Shaping a nanobody for a bacterial RNA polymerase alpha C-terminal domain-containing protein

A tyrosine sits in a loop between helices of the target, a bacterial RNA polymerase alpha subunit C-terminal domain-containing protein, with a glutamine, glutamates and lysines nearby. Every structure and binding outcome here comes from prediction, not experiment.

Target sequence: MSIRTCDRGHTYEKKSDCPTCPICEKERKPERGFLSTLSAPARRALENQGVHSLEELSAYSEKEILKLHGLGKSSIPKLRAALGEKGLTFKD

Starting nanobody: QVQLVQSGGGLVQAGGSLRLSCAASVRIFNHYDFGWYRQAPGKQRELVADITPFSDTNYADSGKGRFTISRDNAKNTVYLQMNRLKPEDTAVYYCHAKSRVSPSEEAWGQGTQVTVSS

Predicted starting complex, target first:
């Protein structure tokens, strides 16, 4: 039995030679779909900021997201709705 | 697993300048808020300046107008430029990092002494 701690602080039992933390993988997995609904500039803006999931998006406020080049006010309602479907909101 | 390594402190006469550096060992630098704090003997650690991933800055009154925080994404480094230093600025300075996407990820640098002689 081997207990590992990943770069984000999760602990888990290593059951295979897979190098990936299963908790981090689970947290990332469902979010790619919302990026596909955005215009290419808005998608690129979020990806360049390192935002690949709705959980990561929720770490930022609407004001902060609007500072990204290529992401305009018209994207905010779509993003807010996507967050709401997962029980999340933008940061205050 | 965030590691912060500080440099740039030392002894300087009043009116002088120093630049503090804080190199961050992180995978995605843009996920972090960074700050500089200081602690003089017998006093509580206090905020000096902080900076968001979007380079928005906030300054404590004690250094406002004299201190500038900045970040360099290419070097994963945060800076504090301190100008017109006063003996009252003498303290150990600490850099601080806190992840936006994993808020339990928080780290402090080892501290660097800044001494301002009159």
């Amino acid at each position: 039995m081997s207990i590992r701690t990943c770069d984000r602080g999760h602990t888990y039992e290593k059951k295979s030679d897979c190098p990936t933390c299963p908790i981090c993988e689970k947290e990332r997995k469902p979010e790619r779909g919302f990026l596909s609904t955005l215009s290419a500039p808005a998608r690129r803006a979020l990806e360049n900021q390192g935002v690949h999931s709705l959980e990561e998006l929720s770490a930022y406020s609407e004001k902060e997201i609007l500072k990204l080049h290529g992401l305009g006010k018209s994207s905010i309602p779509k993003l807010r709705a996507a967050l709401g479907e997962k029980g999340l909101t933008f940061k205050d | 697993q965030v590691q912060l390594v500080q440099s740039g402190g030392g002894l300087v006469q009043a009116g002088g300048s120093l630049r503090l550096s804080c190199a961050a060992s992180v995978r995605i630098f843009n996920h972090y808020d960074f700050g500089w704090y200081r602690q003089a003997p017998g006093k509580q650690r206090e905020l000096v300046a902080d900076i968001t991933p979007f380079s928005d800055t906030n300054y404590a009154d004690s250094g406002k107008g004299r201190f500038t925080i900045s970040r360099d994404n290419a070097k994963n480094t945060v800076y504090l430029q301190m100008n017109r230093l006063k003996p009252e600025d003498t303290a150990v300075y600490y850099c601080h990092a806190k992840s936006r996407v994993s808020p339990s990820e928080e780290a402090w640098g080892q501290g660097t002494q800044v001494t301002v002689s009159s």

Numbering runs sequentially along each chain rather than following an antibody scheme. The nanobody faces the tyrosine, Tyr60, with its three binding loops, CDR1 to CDR3. Every change is made to the nanobody, on the running best.

What does Phe54Val/Thr57Ala do in CDR2? Phe54 lies against target Gln49, Tyr60, Glu64, Lys67 and Leu68, while Thr57 has no steady contact. The result is a far better predicted binder and becomes the running best. Val54 keeps Tyr60, Glu64 and Lys67. Binder Pro53 now meets Tyr60 and hydrogen-bonds through its backbone to Gln49, and binder Asn30 bonds to the target's Asn48 backbone. The smaller side chain may let the loops settle closer, though Ala57 could contribute.

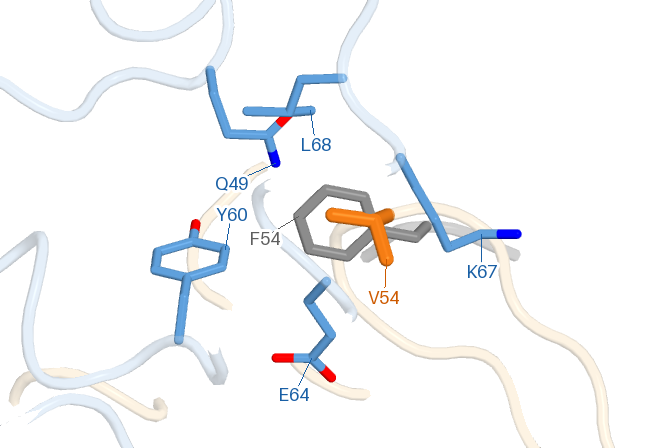
Phe54Val near target Gln49, Tyr60, Glu64, Lys67 and Leu68, with the old side chain gray, the new orange and target residues blue. Throughout, dashed lines are the polar contacts of just the one model drawn; some don't hold up in repeat predictions, and the text doesn't count them.

How does Pro53Leu/Val54Gly fare? Both original residues rest on target Tyr60, and Pro53 bonds to Gln49. The variant is much less likely to bind, by the model, and has no reliable pose. Trading proline's rigid ring and valine's branch for leucine and glycine may loosen CDR2.

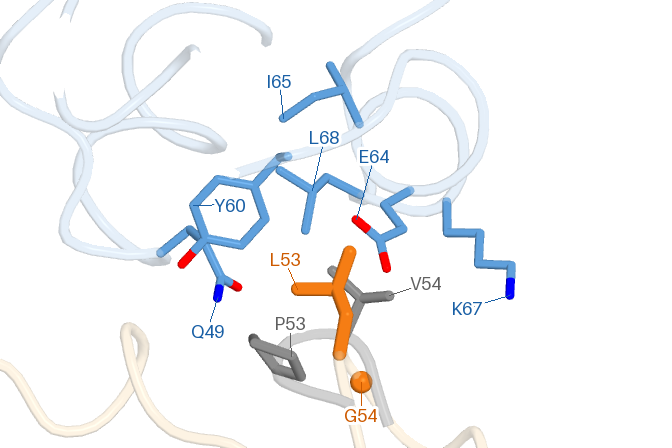
Pro53Leu/Val54Gly near target Gln49, Tyr60 and Glu64.

What comes of Ile28Asn/Asn30Ser in CDR1? Ile28 grazes target Gly50 and Glu56. Asn30 touches Gln49, bonds to the Asn48 backbone, and uses its own backbone to bond to Gln49 and Tyr60. This design is superior by the score and is carried forward. Ser30 keeps those last two bonds and swaps Asn48 for the Gln49 backbone, which its short hydroxyl may suit. Asn28 has no steady contact, and binder His31 leaves Glu56. Either change could explain the gain.

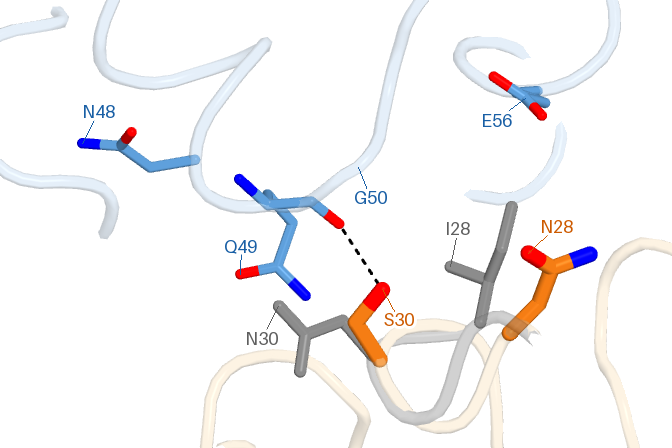
Ile28Asn/Asn30Ser near target Asn48, Gln49, Gly50 and Glu56.

And Val54Tyr/Asp56Thr? Val54 now sits on target Tyr60 and Glu64, and binder Asp56 forms a salt bridge with Lys67. The pair gives a far poorer predicted binder, with no trustworthy pose. Threonine cannot supply the negative charge, and tyrosine may crowd the space valine fills.

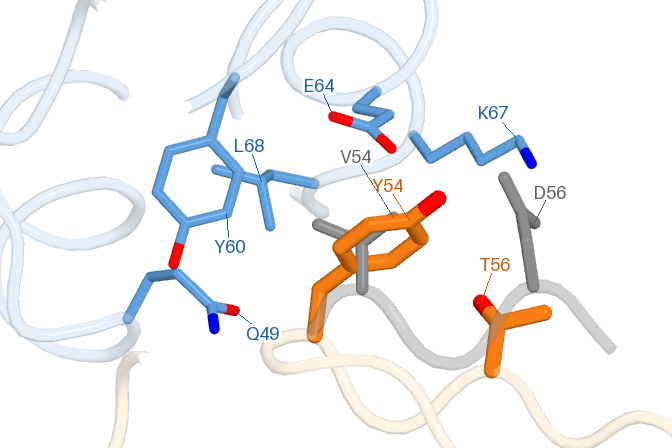
Val54Tyr/Asp56Thr near target Tyr60, Glu64 and Lys67.

What follows from His31Val/Pro53Asp/Val101Ala, one change per loop? His31 nestles against target Gly50, Val51 and Tyr60, hydrogen-bonding to Tyr60 and the Gly50 backbone. Pro53 contacts Gln49 and Tyr60, and Val101 touches Glu56. By the score this is far inferior, and the model cannot place it confidently. Valine lacks histidine's hydrogen-bonding nitrogens, but any of the three changes could be responsible.

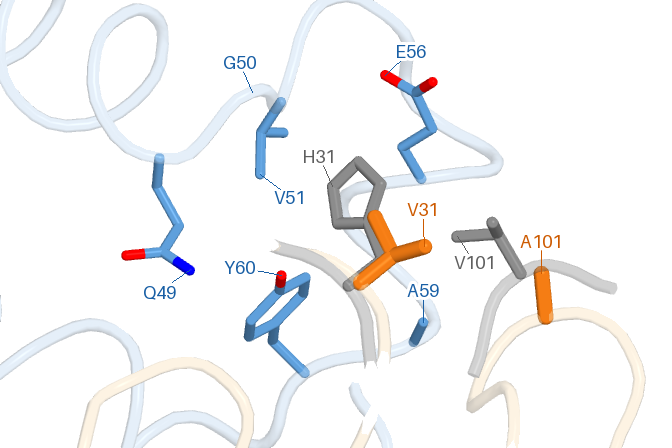
His31Val and Val101Ala overlaid on the earlier design's pose, near target Gly50, Glu56 and Tyr60.

How does His31Tyr/Arg100Trp compare? His31 bonds to target Gly50 and Tyr60. Arg100, in CDR3, forms a salt bridge with Glu64, bonds to the Ala59 backbone and lies against Ala59 and the like-charged Lys91. The model finds binding much less likely and settles on no pose. Tryptophan gives up the charge pair, and tyrosine may be too long for histidine's place.

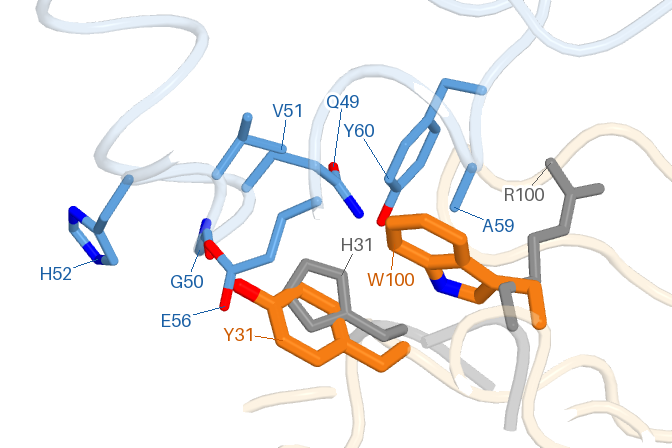
His31Tyr/Arg100Trp overlaid on the earlier design's pose, near target Gly50, Ala59 and Tyr60.

What is the effect of Ser30Glu/Thr52Ser? Ser30 bonds to target Gln49 and Tyr60, while Thr52 only brushes Glu64. This is a poorer predicted binder. Glu30 retains just its backbone bond to Gln49, binder His31 loses target Val51, and Ser52 still brushes Glu64. The long, charged glutamate probably nudges CDR1 out of position.

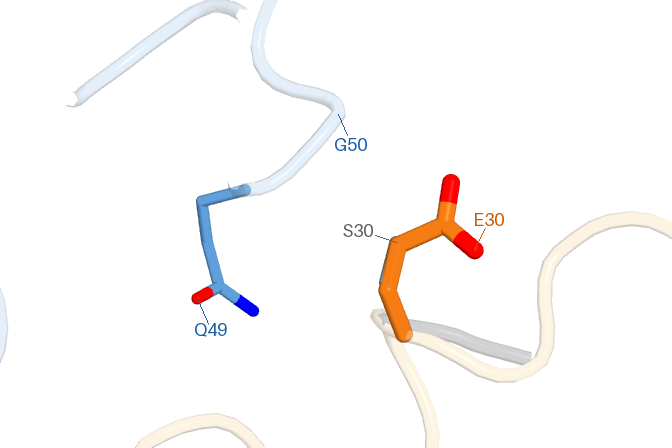
Ser30Glu beside target Gln49 and Gly50.

Where does Ser30Ala/Arg100Phe lead? Ser30 bonds to target Gln49 and Tyr60, and Arg100 to Ala59 and Glu64. The design is far inferior by the score, its pose uncertain. Alanine has no hydroxyl and phenylalanine no charge, so polar links are presumably lost from two loops at once.

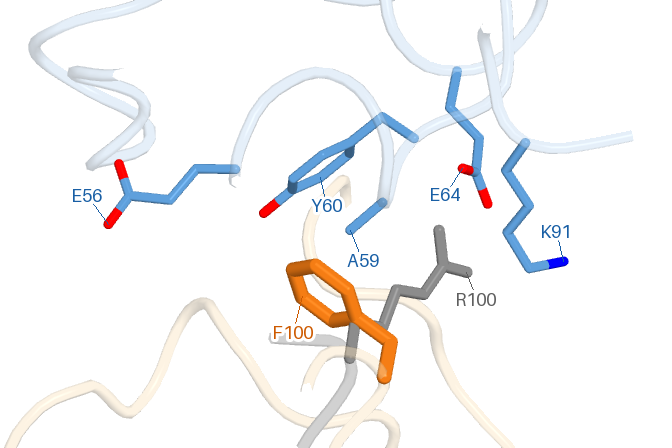
Arg100Phe overlaid on the earlier design's pose, near target Ala59, Glu64 and Lys91.

What about Ser30Asn/Val54Phe/Arg100Pro? It replaces the serine at target Gln49, the valine on Tyr60 and the arginine paired with Glu64. The outcome is a much poorer predicted binder with no dependable pose. Asn30 and Phe54 both belonged to the starting design, which did have a pose, so suspicion falls on proline, which removes the salt bridge and constrains CDR3.

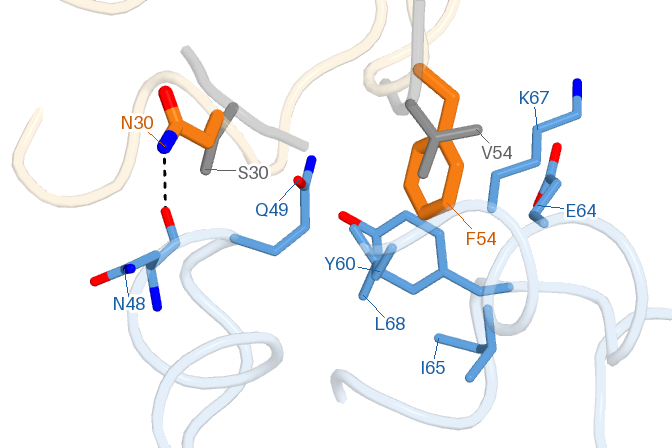
Ser30Asn and Val54Phe near target Asn48, Gln49, Tyr60 and Glu64.

What happens with His31Glu/Pro53Ile? Both original residues touch target Tyr60, with His31 also bonding to Gly50 and Pro53 to Gln49. By the model, this variant is far less likely to bind. Ile53 preserves proline's contacts, but Glu31 loses histidine's and sits near target Glu56, where like charges probably repel. Binder Ser30 also loses its backbone bonds to Gln49 and Tyr60.

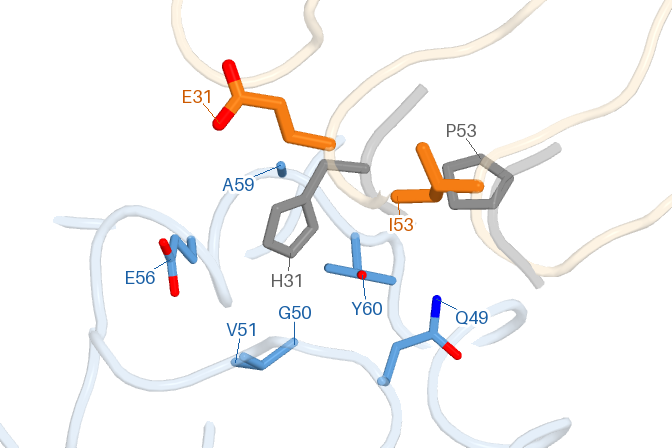
His31Glu/Pro53Ile near target Gln49, Gly50, Glu56 and Tyr60.

How does Asp56Gly/Arg100Ile turn out? Binder Asp56 pairs with target Lys67, and Arg100 with target Glu64. The score rates it far inferior, and no convincing pose emerges. Both salt bridges are removed together, which suggests that charge matching helps orient the nanobody.

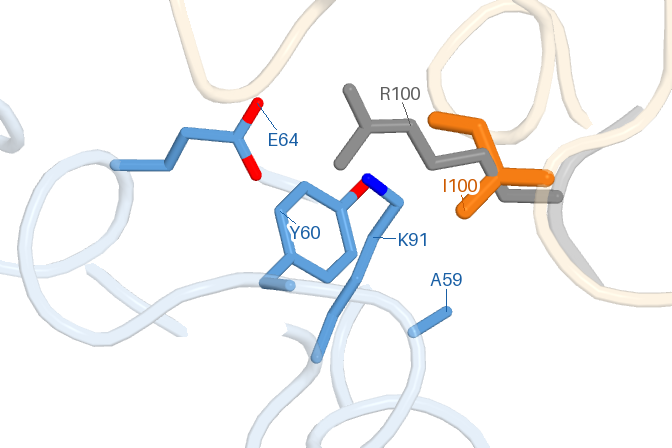
Arg100Ile overlaid on the earlier design's pose, near target Ala59, Glu64 and Lys91.

And Ser30Leu/Arg100Thr? Ser30 bonds to target Gln49 and Tyr60, while Arg100 reaches Ala59 and Glu64. This is a far poorer predicted binder, again without a reliable pose. Threonine is polar but short and neutral, so it probably cannot stand in for arginine, though leucine's share is not separated here.

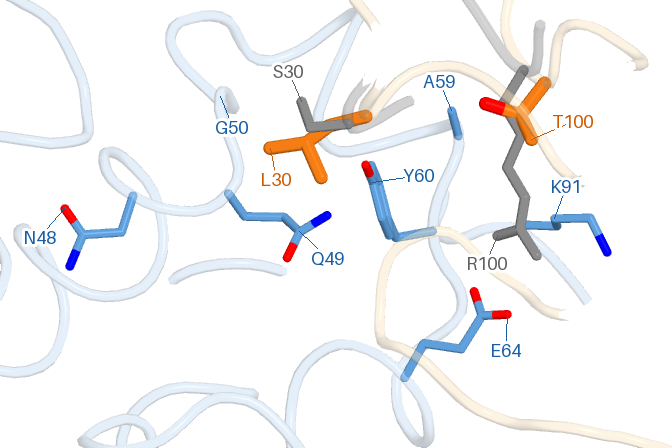
Ser30Leu/Arg100Thr overlaid on the earlier design's pose, near target Gln49, Ala59 and Glu64.

What does Asn28Gly/Tyr32Phe/Ser102Arg do? None of these CDR1 and CDR3 residues touches the target steadily. The design is more likely to bind, by the model, and becomes the running best. The new residues make no steady contact either, so the contacts do not explain the gain. An effect on loop shape is possible.

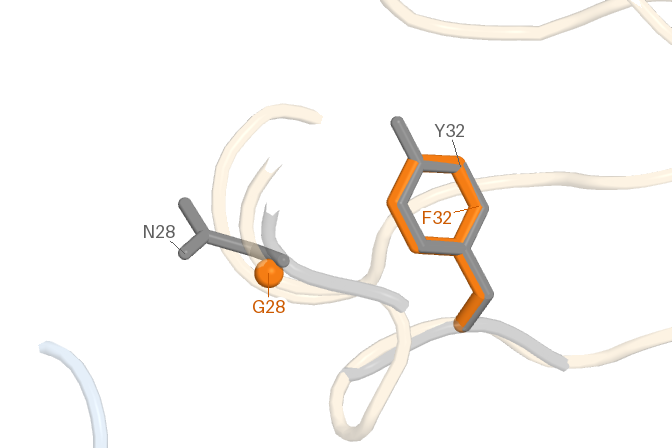
Asn28Gly and Tyr32Phe, with no target residue close enough to draw.

How does Pro53Ile/Val101Tyr fare? Pro53 contacts target Gln49 and Tyr60, and Val101 rests on Glu56. The variant is far inferior by the score. Ile53 keeps proline's contacts and Tyr101 adds Ala59, yet binder Ser30 loses its backbone bonds to Gln49 and Tyr60, and His31 no longer lies against Gly50. The same Ser30 bonds vanished with Ile53 before, suggesting that proline helps keep CDR1 seated.

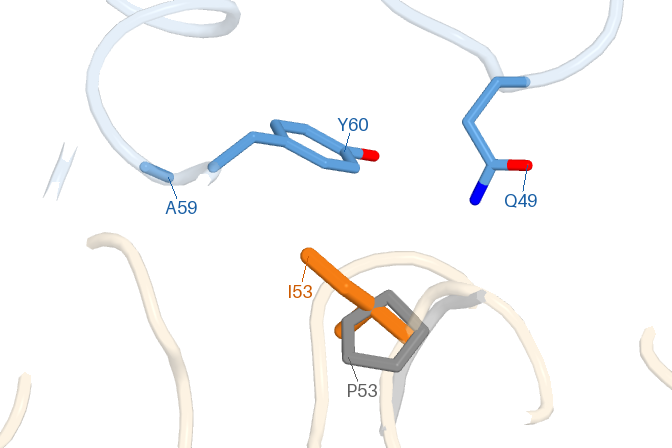
Pro53Ile near target Gln49, Ala59 and Tyr60.

What comes of Gly28Asp/Ser30Leu? Gly28 has no steady contact, and Ser30 bonds to target Gln49 and Tyr60. The design is about as likely to bind, by the model, and the running best stays. Asp28 makes no steady contact. Leu30 keeps only the backbone bond to Gln49 but leans on that residue, perhaps offsetting the lost bonds. This tolerance points to Arg100Thr as the likelier culprit when leucine appeared earlier.

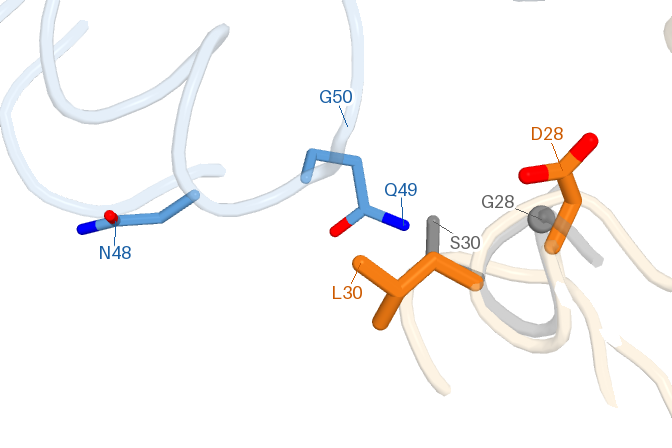
Gly28Asp/Ser30Leu near target Asn48, Gln49 and Gly50.

What is the effect of His31Ser/Thr52Tyr/Val101Arg? His31 lies against target Gly50, Val51 and Tyr60, Thr52 skims Glu64, and Val101 touches Glu56. The result is a much poorer predicted binder that the model cannot place with confidence. Arginine could in principle pair with Glu56, but serine probably leaves histidine's space unfilled, and the two bulkier residues may crowd the interface.

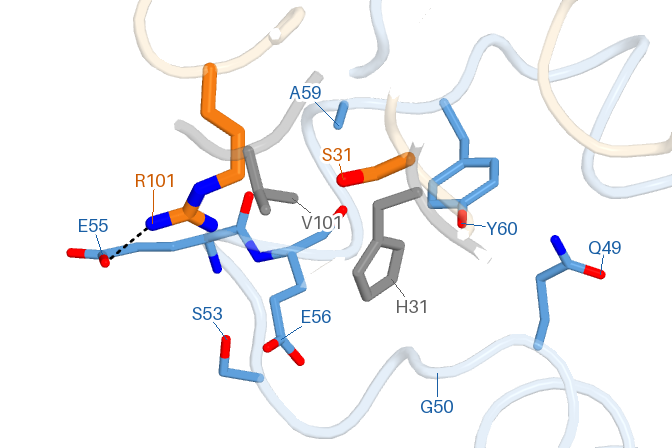
His31Ser and Val101Arg near target Gly50, Glu56 and Tyr60.

The overall best carries Ile28Gly/Asn30Ser/Tyr32Phe/Phe54Val/Thr57Ala/Ser102Arg. It is a far better predicted binder than the start, with a confidently modelled interface.

Final nanobody: QVQLVQSGGGLVQAGGSLRLSCAASVRGFSHFDFGWYRQAPGKQRELVADITPVSDANYADSGKGRFTISRDNAKNTVYLQMNRLKPEDTAVYYCHAKSRVRPSEEAWGQGTQVTVSS

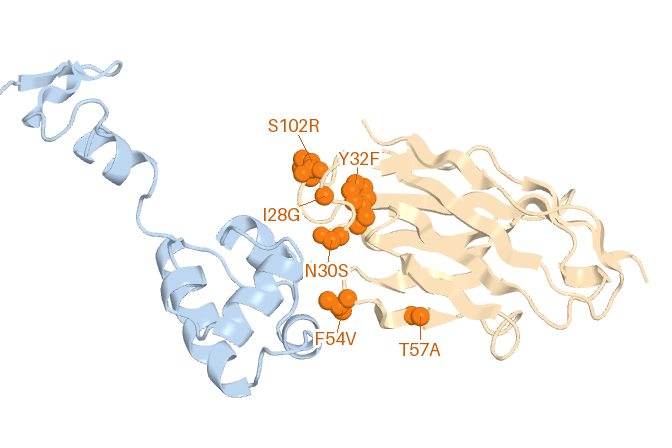
The final complex, with the target pale blue, the nanobody pale orange and side chains that differ from the start as orange spheres.

The predictions favor a binder that gathers around target Tyr60 and hydrogen-bonds to Gln49 and Gly50. On the nanobody, that means histidine at 31 to fit and bond there, rigid proline at 53, and compact valine at 54. Serine suits position 30, although leucine appears tolerated. Around this core, the predictions favor Arg100 opposite target Glu64, Asp56 opposite target Lys67, and a modest valine at 101 against target Glu56.

They disfavor glutamate at 30 or 31, aromatic bulk at 54, and giving up either salt bridge. Every variant that replaced His31, Pro53, Asp56, Arg100 or Val101 was a far poorer predicted binder, though always alongside other changes, so each position's importance remains an inference.